Biochemist: The target is a PIN domain-containing protein from Bacteria candidate phyla: MARVYLDTNFLIDIAEKRDNIRIRDYYQHKIIASSLSFHILAYTFKYKIPSDKLKRLVTYFTVVPLSEDIIQKSLSGPIGDFEDNIQLHSAAVAECDYFLTNDKEILKMKFFGKCEIRNKLNKLT

The starting nanobody, numbered sequentially, is: EVQLVESGGGVVQPGGSLRLSCVASRIISDSYSRAWYRQTPGNQRDWLATINDEGDTKYADSVKGRFTVSRDNAKNTVYLQMNSLRPEDTALYYCRDNGDGYWGQGTLVTVSS

Predicted complex (target, then binder):
């Protein structure tokens, strides 16, 4: 079981069923996301609160809080986009093995610390 | 299930070299990464290096330039070549499969004059 960070777009894709089948390839892993990503999901897609759907969705994730330490590190880099840095530093704080994204500029980094950046993992089954 | 076995540890003088091996009991998916860690008593395991299925590598600053990670897929083995060893490199060295989170039992490296 690896520790796998899913970026905001992966979370949205899962919640809004925009892509074909990605979450089932990762259920054997510890799935991690930022608290910021849940905020963006709920705000952007205008979820009414309370939401049983979002309550259930949150239970599948280990959610990394947006701490002052993450903010400070994210304001310093490594890239120019503050929200992307929050996600990278959130994955680092959670000691993630993988960071999943389809963002081509982030993929070019290949690694952030020990965390490997990929767009998918191979199936284990 | 899957077992990872580290070997190649021993006692060396400062400035010396060692090559550690990490062998898996069966083939683990090539899409997953293997990583080296080390641990001193009373401390957490420190990440040292990772090699992925495409041969990309990443090193912690503390070992960059001195340690090299490599793999031999035919032998299901990952290596850690350690050069210019220092007394502070004395530790128990662990191999991990990051894809499945499997750990080895460790091999001891002692660097002393």
């Amino acid at each position: 079981m690896a520790r796998v960070y899913l970026d905001t777009n992966f979370l949205i894709d899962i919640a809004e069923k925009r892509d074909n089948i990605r979450i089932r390839d990762y259920y054997q892993h510890k799935i991690i996301a930022s608290s910021l990503s849940f905020h963006i999901l709920a705000y952007t897609f205008k979820y009414k609160i309370p939401s049983d759907k979002l309550k259930r969705l949150v239970t599948y994730f280990t959610v990394v809080p947006l701490s002052e330490d993450i903010i400070q590190k994210s304001l310093s880099g490594p890239i120019g986009d503050f929200e992307d840095n929050i996600q990278l530093h959130s994955a680092a704080v959670a000691e993630c093995d993988y960071f999943l994204t389809n963002d081509k500029e982030i993929l070019k980094m290949k690694f952030f610390g020990k965390c490997e950046i990929r767009n998918k993992l191979n199936k284990l089954t | 299930e899957v077992q990872l076995v580290e070997s190649g540890g021993g006692v060396v003088q400062p400035g010396g070299s060692l090559r550690l091996s990490c062998v898996a009991s069966r083939i683990i998916s090539d899409s997953y990464s293997r990583a080296w860690y080390r641990q001193t008593p009373g401390n957490q395991r420190d990440w040292l290096a990772t090699i992925n299925d495409e041969g990309d590598t990443k090193y912690a600053d503390s070992v960059k330039g001195r340690f090299t990670v490599s793999r031999d897929n035919a032998k299901n083995t990952v290596y850690l070549q350690m050069n210019s060893l220092r007394p502070e490199d004395t530790a128990l060295y662990y191999c991990r499969d990051n894809g499945d989170g499997y750990w080895g039992q460790g091999t001891l490296v002692t660097v002393s004059s």

Structural biologist: All structures and binding effects here are computed rather than measured, and may be mistaken.

Biochemist: What does S31D do in the binder's CDR1?

Structural biologist: Ser31 hydrogen-bonds to target Asn122 and, through its backbone, to target Arg118. The mutation is predicted to improve binding, so this variant becomes the parent. Aspartate keeps both bonds, and binder Asn52 gains contact with target Phe111. A negative charge may suit the neighbourhood of Arg118.

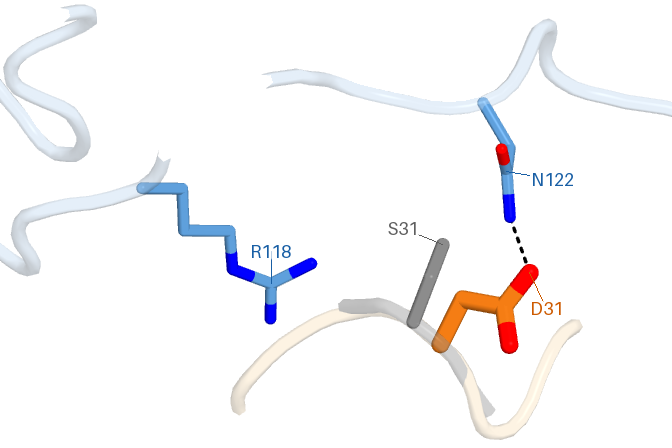
S31D beside target Arg118 and Asn122, with the old side chain gray, the new one orange and target residues blue. The close-ups each come from a single predicted structure, whose polar contacts are dashed; the text goes by what most predictions agree on, which may be fewer bonds.

Biochemist: What about D31Q, D56N and N98D together?

Structural biologist: Asp31 holds those bonds, Asp56 forms a salt bridge with target Lys110, and Asn98 rests against target Asp97 and Tyr98. Predicted affinity is much lower. The variant cannot be placed reliably, but losing a salt bridge and putting an acid beside Asp97 are plausible costs.

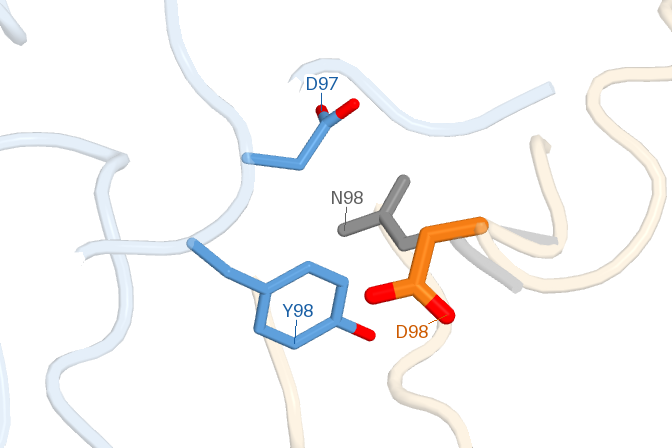
N98D laid onto the parent's pose, beside target Asp97 and Tyr98.

Biochemist: And N98M, G99W and D100Y in CDR3?

Structural biologist: Next to Asn98, Gly99 only grazes the target, while Asp100 touches target Leu124 and pairs backbones with target Met1. The modelled interface deteriorates sharply. Trp99 reaches target Leu121, Asn122 and Lys123, but Tyr100 lacks the Leu124 contact and binder Ser33 loses its backbone bond to target Tyr98. The added bulk may disturb the neighbouring fit.

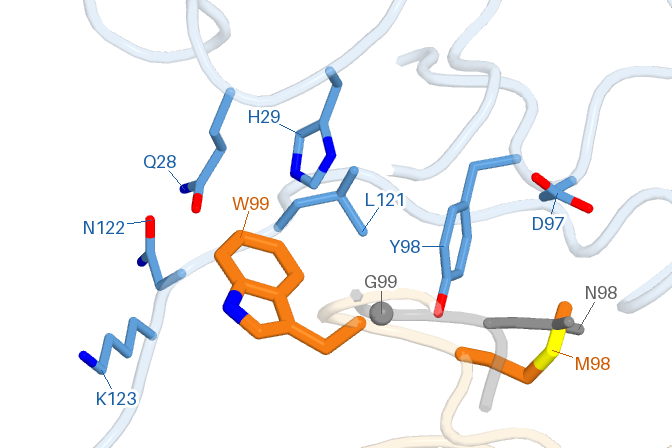
G99W and N98M with target Asp97, Tyr98, Leu121, Asn122 and Lys123.

Biochemist: How do D56G, K58I and G101W fare?

Structural biologist: Asp56 pairs with target Lys110, Lys58 lies against target Phe111, and Gly101 brushes target Met1. This set is predicted to impair binding severely. No dependable arrangement emerges, so the deleted charge pair and crowding by tryptophan are only suspects.

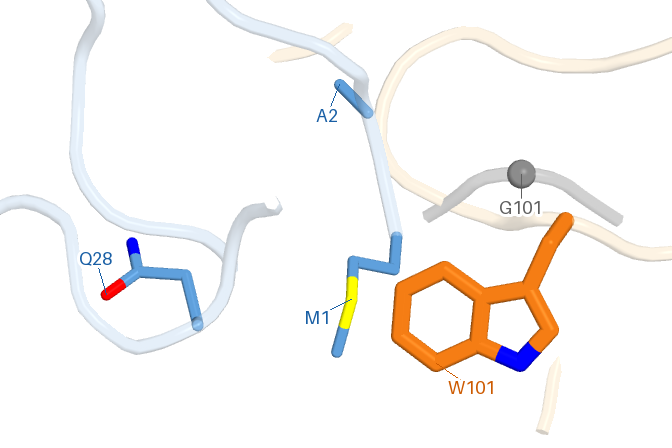
G101W laid onto the parent's pose, near target Met1, Ala2 and Gln28.

Biochemist: What happens with D30S, D31S and D100K?

Structural biologist: Asp30 has no stable partner, Asp31 bonds to target Arg118 and Asn122, and Asp100 meets target Met1 and Leu124. Predicted affinity is about the same, and the parent stays. Ser31 loses Asn122, while Lys100 keeps both contacts despite the reversed charge, perhaps because neither requires an acid.

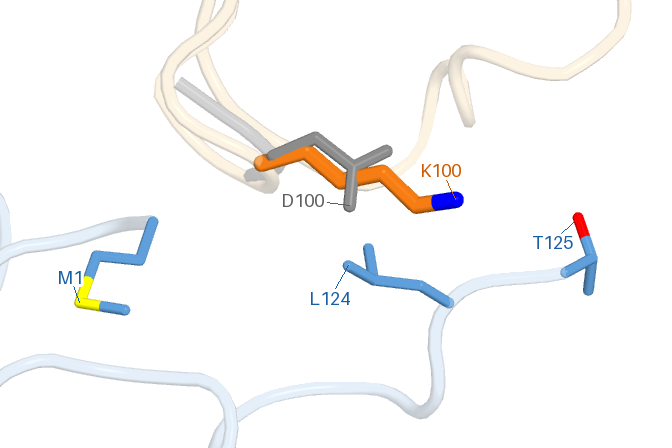
D100K with target Met1, Leu124 and Thr125.

Biochemist: And with S33V, D53W and G99V?

Structural biologist: Ser33 hydrogen-bonds to target Tyr98 and Glu116, Asp53 forms a salt bridge with target Arg118, and Gly99 skims the surface. Predicted affinity is far lower, with no trustworthy placement. Valine lacks serine's hydroxyl and branches close to the backbone, which may hurt, but the three effects cannot be separated.

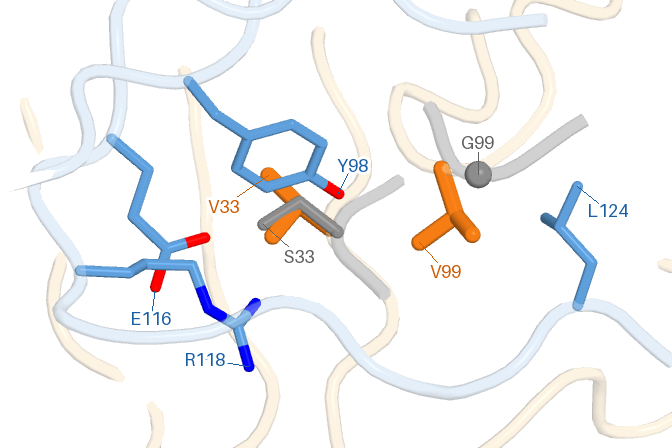
G99V and S33V among target Tyr98, Glu116, Arg118 and Leu124.

Biochemist: What does N98R do alone?

Structural biologist: Asn98 sits against target Asp97 and Tyr98. The mutation is predicted to impair binding greatly. Yet arginine keeps those contacts and adds a salt bridge to Asp97 and hydrogen bonds to target Tyr98 and Lys114. The contacts do not explain this result.

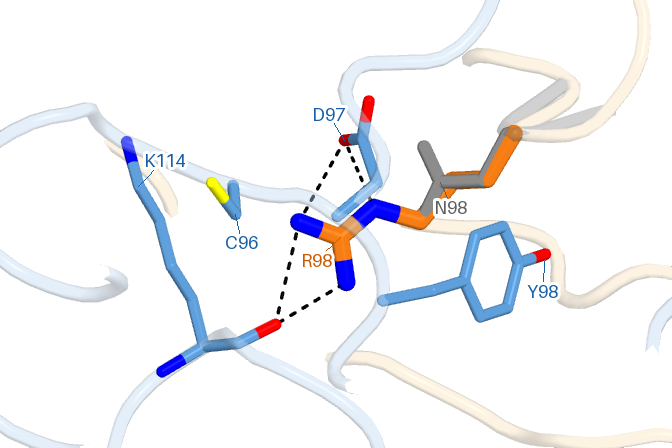
N98R with target Cys96, Asp97, Tyr98 and Lys114.

Biochemist: How about N52W, D56V and K58Y in CDR2?

Structural biologist: Asn52 hydrogen-bonds to target Glu116 and, like Lys58, touches target Phe111, while Asp56 pairs with target Lys110. The modelled interface deteriorates badly, leaving the binder's position uncertain. Tryptophan and valine are probably poor substitutes for polar groups facing charged partners.

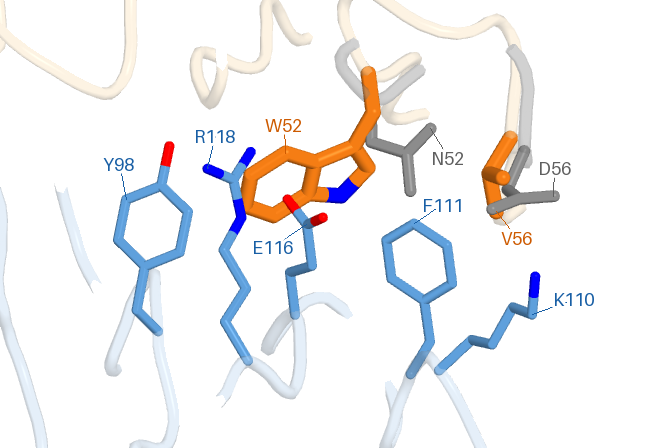
N52W and D56V laid onto the parent's pose, near target Lys110, Phe111 and Glu116.

Biochemist: What comes of S29D, D53E and D100R?

Structural biologist: Ser29 has no steady partner, Asp53 pairs with target Arg118 near target Glu116, and Asp100 meets target Met1 and Leu124. Predicted affinity is higher, and all three mutations carry forward. Asp29 now touches Leu124, Glu53 keeps the salt bridge, and Arg100 adds a hydrogen bond to the backbone of target Thr125. Binder Ser33 also gains a bond to Arg118. A better hold on the target's C-terminal end may contribute, though no mutation is isolated.

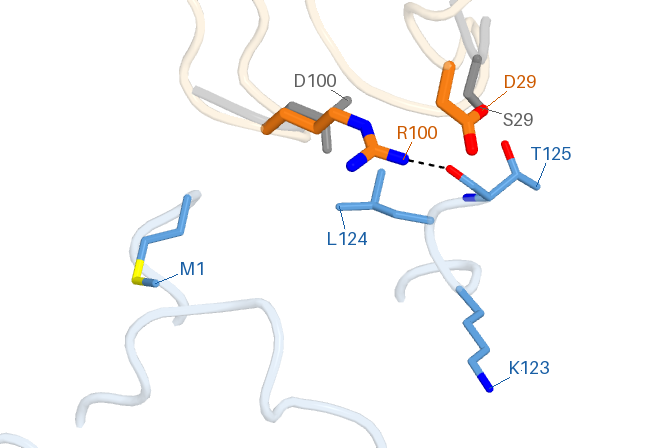
D100R and S29D with target Met1, Lys123, Leu124 and Thr125.

Biochemist: What about Y32W, E53D and R100T?

Structural biologist: Tyr32 nestles among target His29, Tyr98, Leu121, Asn122 and Leu124, hydrogen-bonding to His29 and the Asn122 backbone. Glu53 and Arg100 make the contacts just described. The variant is predicted to impair binding. Trp32 keeps most of the packing but neither bond, and Thr100 loses target Leu124 and Thr125. Tyrosine's hydroxyl and arginine's reach may both matter.

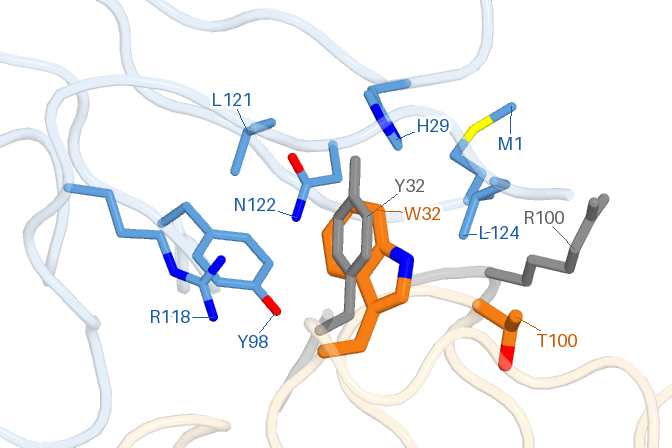
Y32W and R100T with target Met1, His29, Tyr98, Asn122 and Leu124.

Biochemist: And D31M, Y32R and S33F?

Structural biologist: Asp31 bonds to target Arg118 and Asn122, Tyr32 fills its niche, and Ser33 bonds to target Tyr98, Glu116 and Arg118. Here predicted affinity is lower. Met31 and Arg32 make no lasting contact, and Phe33 touches serine's partners without bonding to them. Packing alone seems not to replace this polar network.

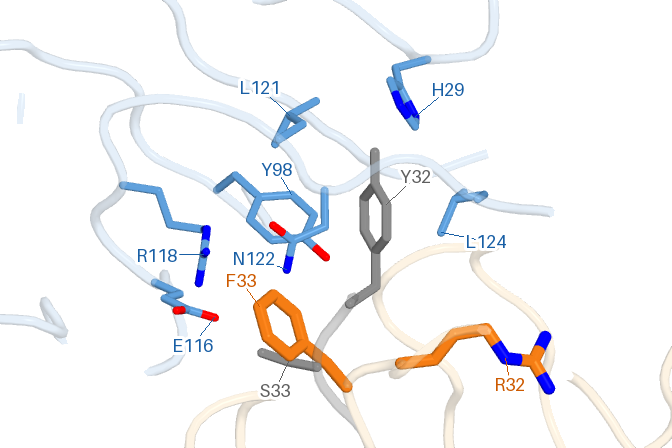
Y32R and S33F with target His29, Tyr98, Glu116, Arg118 and Asn122.

Biochemist: What does N98R do on the current parent?

Structural biologist: Asn98 now leans only on target Tyr98. The modelled interface deteriorates. Arginine again bridges to target Asp97 and bonds to target Tyr98 and Lys114, so any cost is not evident from the contacts.

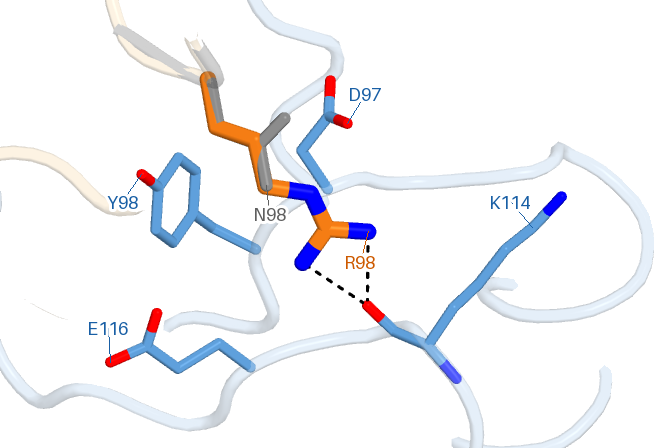
N98R with target Asp97, Tyr98, Lys114 and Glu116.

Biochemist: How do N52R, K58L and N98M fare?

Structural biologist: Asn52 bonds to target Glu116, Lys58 rests on target Phe111 and Gly113, and Asn98 touches target Tyr98. Predicted affinity is much lower, and the binding geometry is unresolved. Arginine complements Glu116 in charge but may be too long for this spot.

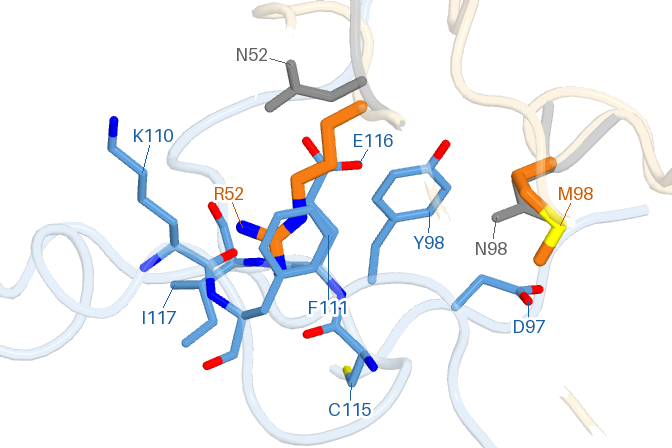
N52R and N98M laid onto the parent's pose, near target Asp97, Tyr98, Phe111 and Glu116.

Biochemist: What happens with Y32M, R96N and G99Y?

Structural biologist: Tyr32 occupies its niche, Gly99 lies at the edge, and Arg96 forms a salt bridge with target Asp97. Together the mutations are predicted to impair binding severely. Tyr99 takes over much of Tyr32's site, but Met32 and Asn96 disengage, the binder shifts, and CDR1 loses bonds to target Tyr98 and Arg118. Supplying the ring from another loop apparently cannot compensate.

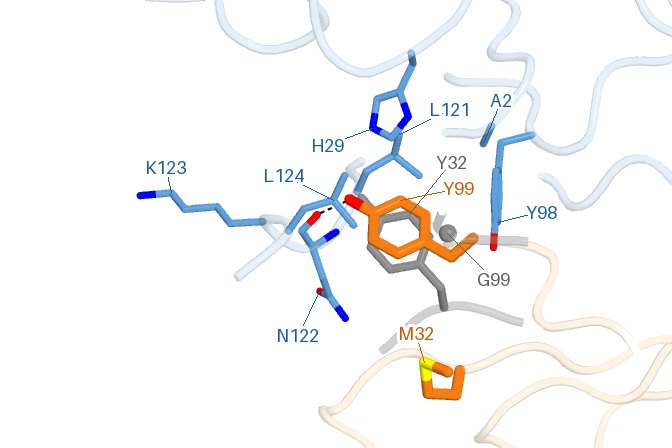
G99Y and Y32M with target His29, Tyr98, Leu121, Asn122 and Leu124.

Biochemist: And with I28L, E53Y and K58R?

Structural biologist: Ile28 has no regular partner, Glu53 pairs with target Arg118, and Lys58 touches target Phe111 and Gly113. Predicted binding is essentially unchanged, so the parent stays. Arg58 preserves lysine's contacts, while Leu28 and Tyr53 hold nothing steadily. Binder Glu54 picks up the Arg118 salt bridge, which may make the acid at 53 dispensable.

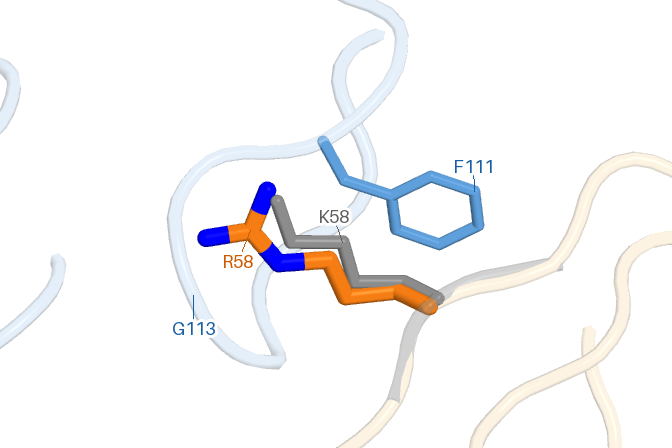
K58R beside target Phe111 and Gly113.

Biochemist: What does R96N do by itself?

Structural biologist: Arg96 supplies the salt bridge to target Asp97. The modelled interface deteriorates greatly. Asn96 finds no stable partner, the binder moves, and its Tyr32 loses contact with target Tyr98 and Leu121, despite new polar contacts elsewhere. This single mutation suggests that the charge pair helps position the whole binder.

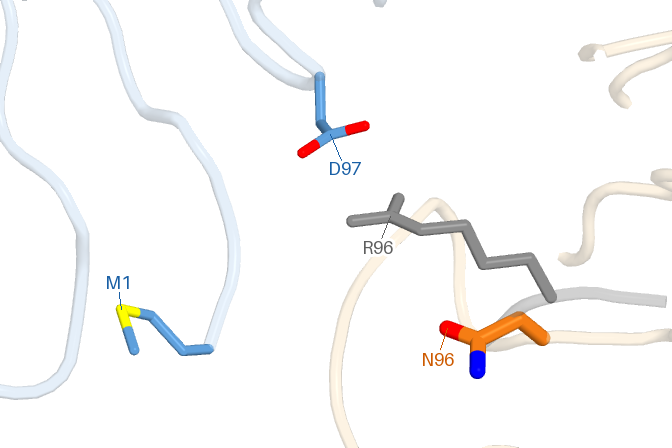
R96N with target Met1 and Asp97.

Biochemist: What about E53G, K58G and N98R?

Structural biologist: Glu53 pairs with target Arg118 but lies near the like-charged target Glu116. Lys58 touches target Phe111 and Gly113, and Asn98 touches target Tyr98. The modelled interface improves, making this the parent. The glycines make little contact, while Arg98 bridges to target Asp97 and bonds to Tyr98 and the target's Lys114 backbone. Binder Arg26, Asp29 and Asp30 gain hydrogen bonds to target Thr125. Since N98R alone lowers predicted affinity, trimming CDR2 may ease repulsion or let the binder accommodate it, but the credit belongs to the combination.

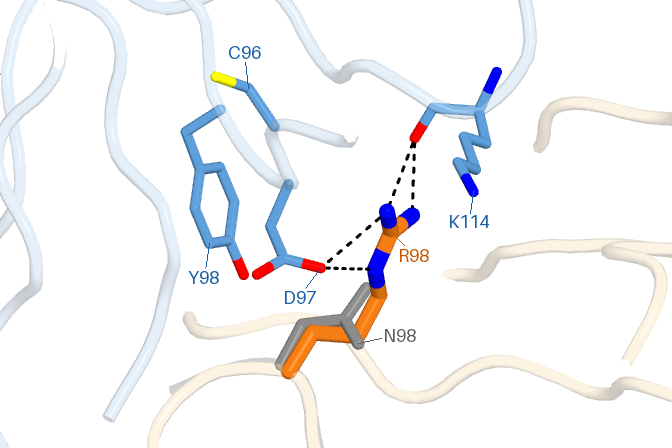
N98R among target Cys96, Asp97, Tyr98 and Lys114.

Biochemist: How do I28L, D30I and R98N fare?

Structural biologist: Ile28 remains unengaged, Asp30 holds target Thr125, and Arg98 links target Asp97, Tyr98 and Lys114. Predicted affinity is lower. Asn98 retains only packing against Tyr98, and CDR1's bonds to Thr125 disappear. Either loss could be responsible.

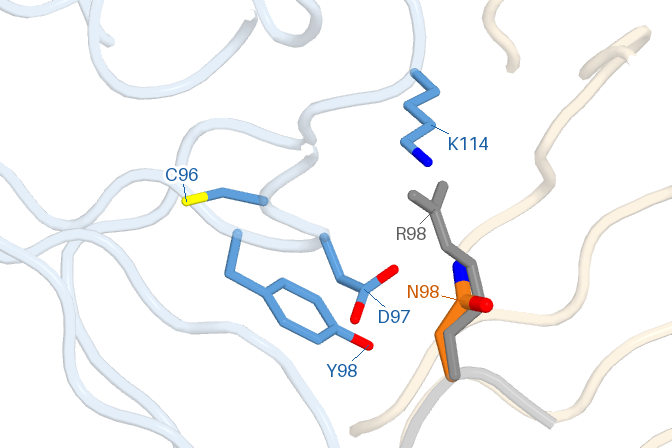
R98N with target Cys96, Asp97, Tyr98 and Lys114.

Biochemist: What does S33W do?

Structural biologist: Ser33 bonds to target Tyr98, Glu116 and Arg118. Tryptophan is predicted to impair binding drastically, and no credible placement remains. A large ring probably cannot fit where the small hydroxyl serves charged neighbours.

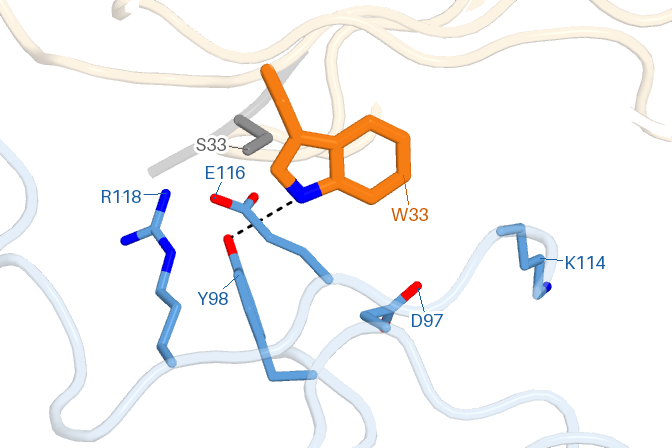
S33W with target Tyr98, Glu116 and Arg118.

Biochemist: Which design comes out best overall?

Structural biologist: The one carrying S29D, S31D, D53G, K58G, N98R and D100R relative to the start. Its predicted affinity is far higher than the starting design's, and its interface is modelled with confidence: EVQLVESGGGVVQPGGSLRLSCVASRIIDDDYSRAWYRQTPGNQRDWLATINGEGDTGYADSVKGRFTVSRDNAKNTVYLQMNSLRPEDTALYYCRDRGRGYWGQGTLVTVSS

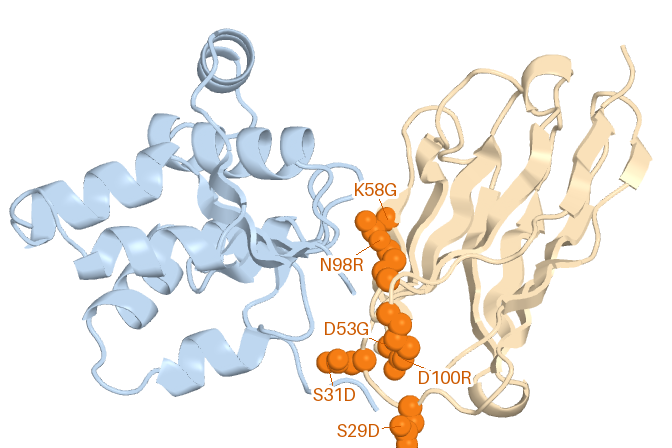
The final complex, with the target pale blue, the binder pale orange and side chains that differ from the start as orange spheres.

Biochemist: So what does this target want from a binder?

Structural biologist: The predictions favor arginine at binder position 96, paired with target Asp97, and a small polar serine at 33, facing target Glu116 and Arg118. They also favor aspartate at 31, which ends up in a salt bridge with Arg118. Single mutations support these choices.

Evidence from combinations points to tyrosine at 32, for both ring and hydroxyl, Asn52 against target Glu116, and Asp56 against target Lys110. Binder Asp29, Asp30 and Arg100 hold the target's C-terminal end. Arg98 is favored only alongside glycines at 53 and 58.

The predictions argue against bulk at 33 or losing Arg96 and, less directly, against large residues at 52 or replacing Gly99. Variants that trade the polar network for hydrophobic bulk repeatedly have lower predicted affinity, even when they make new contacts.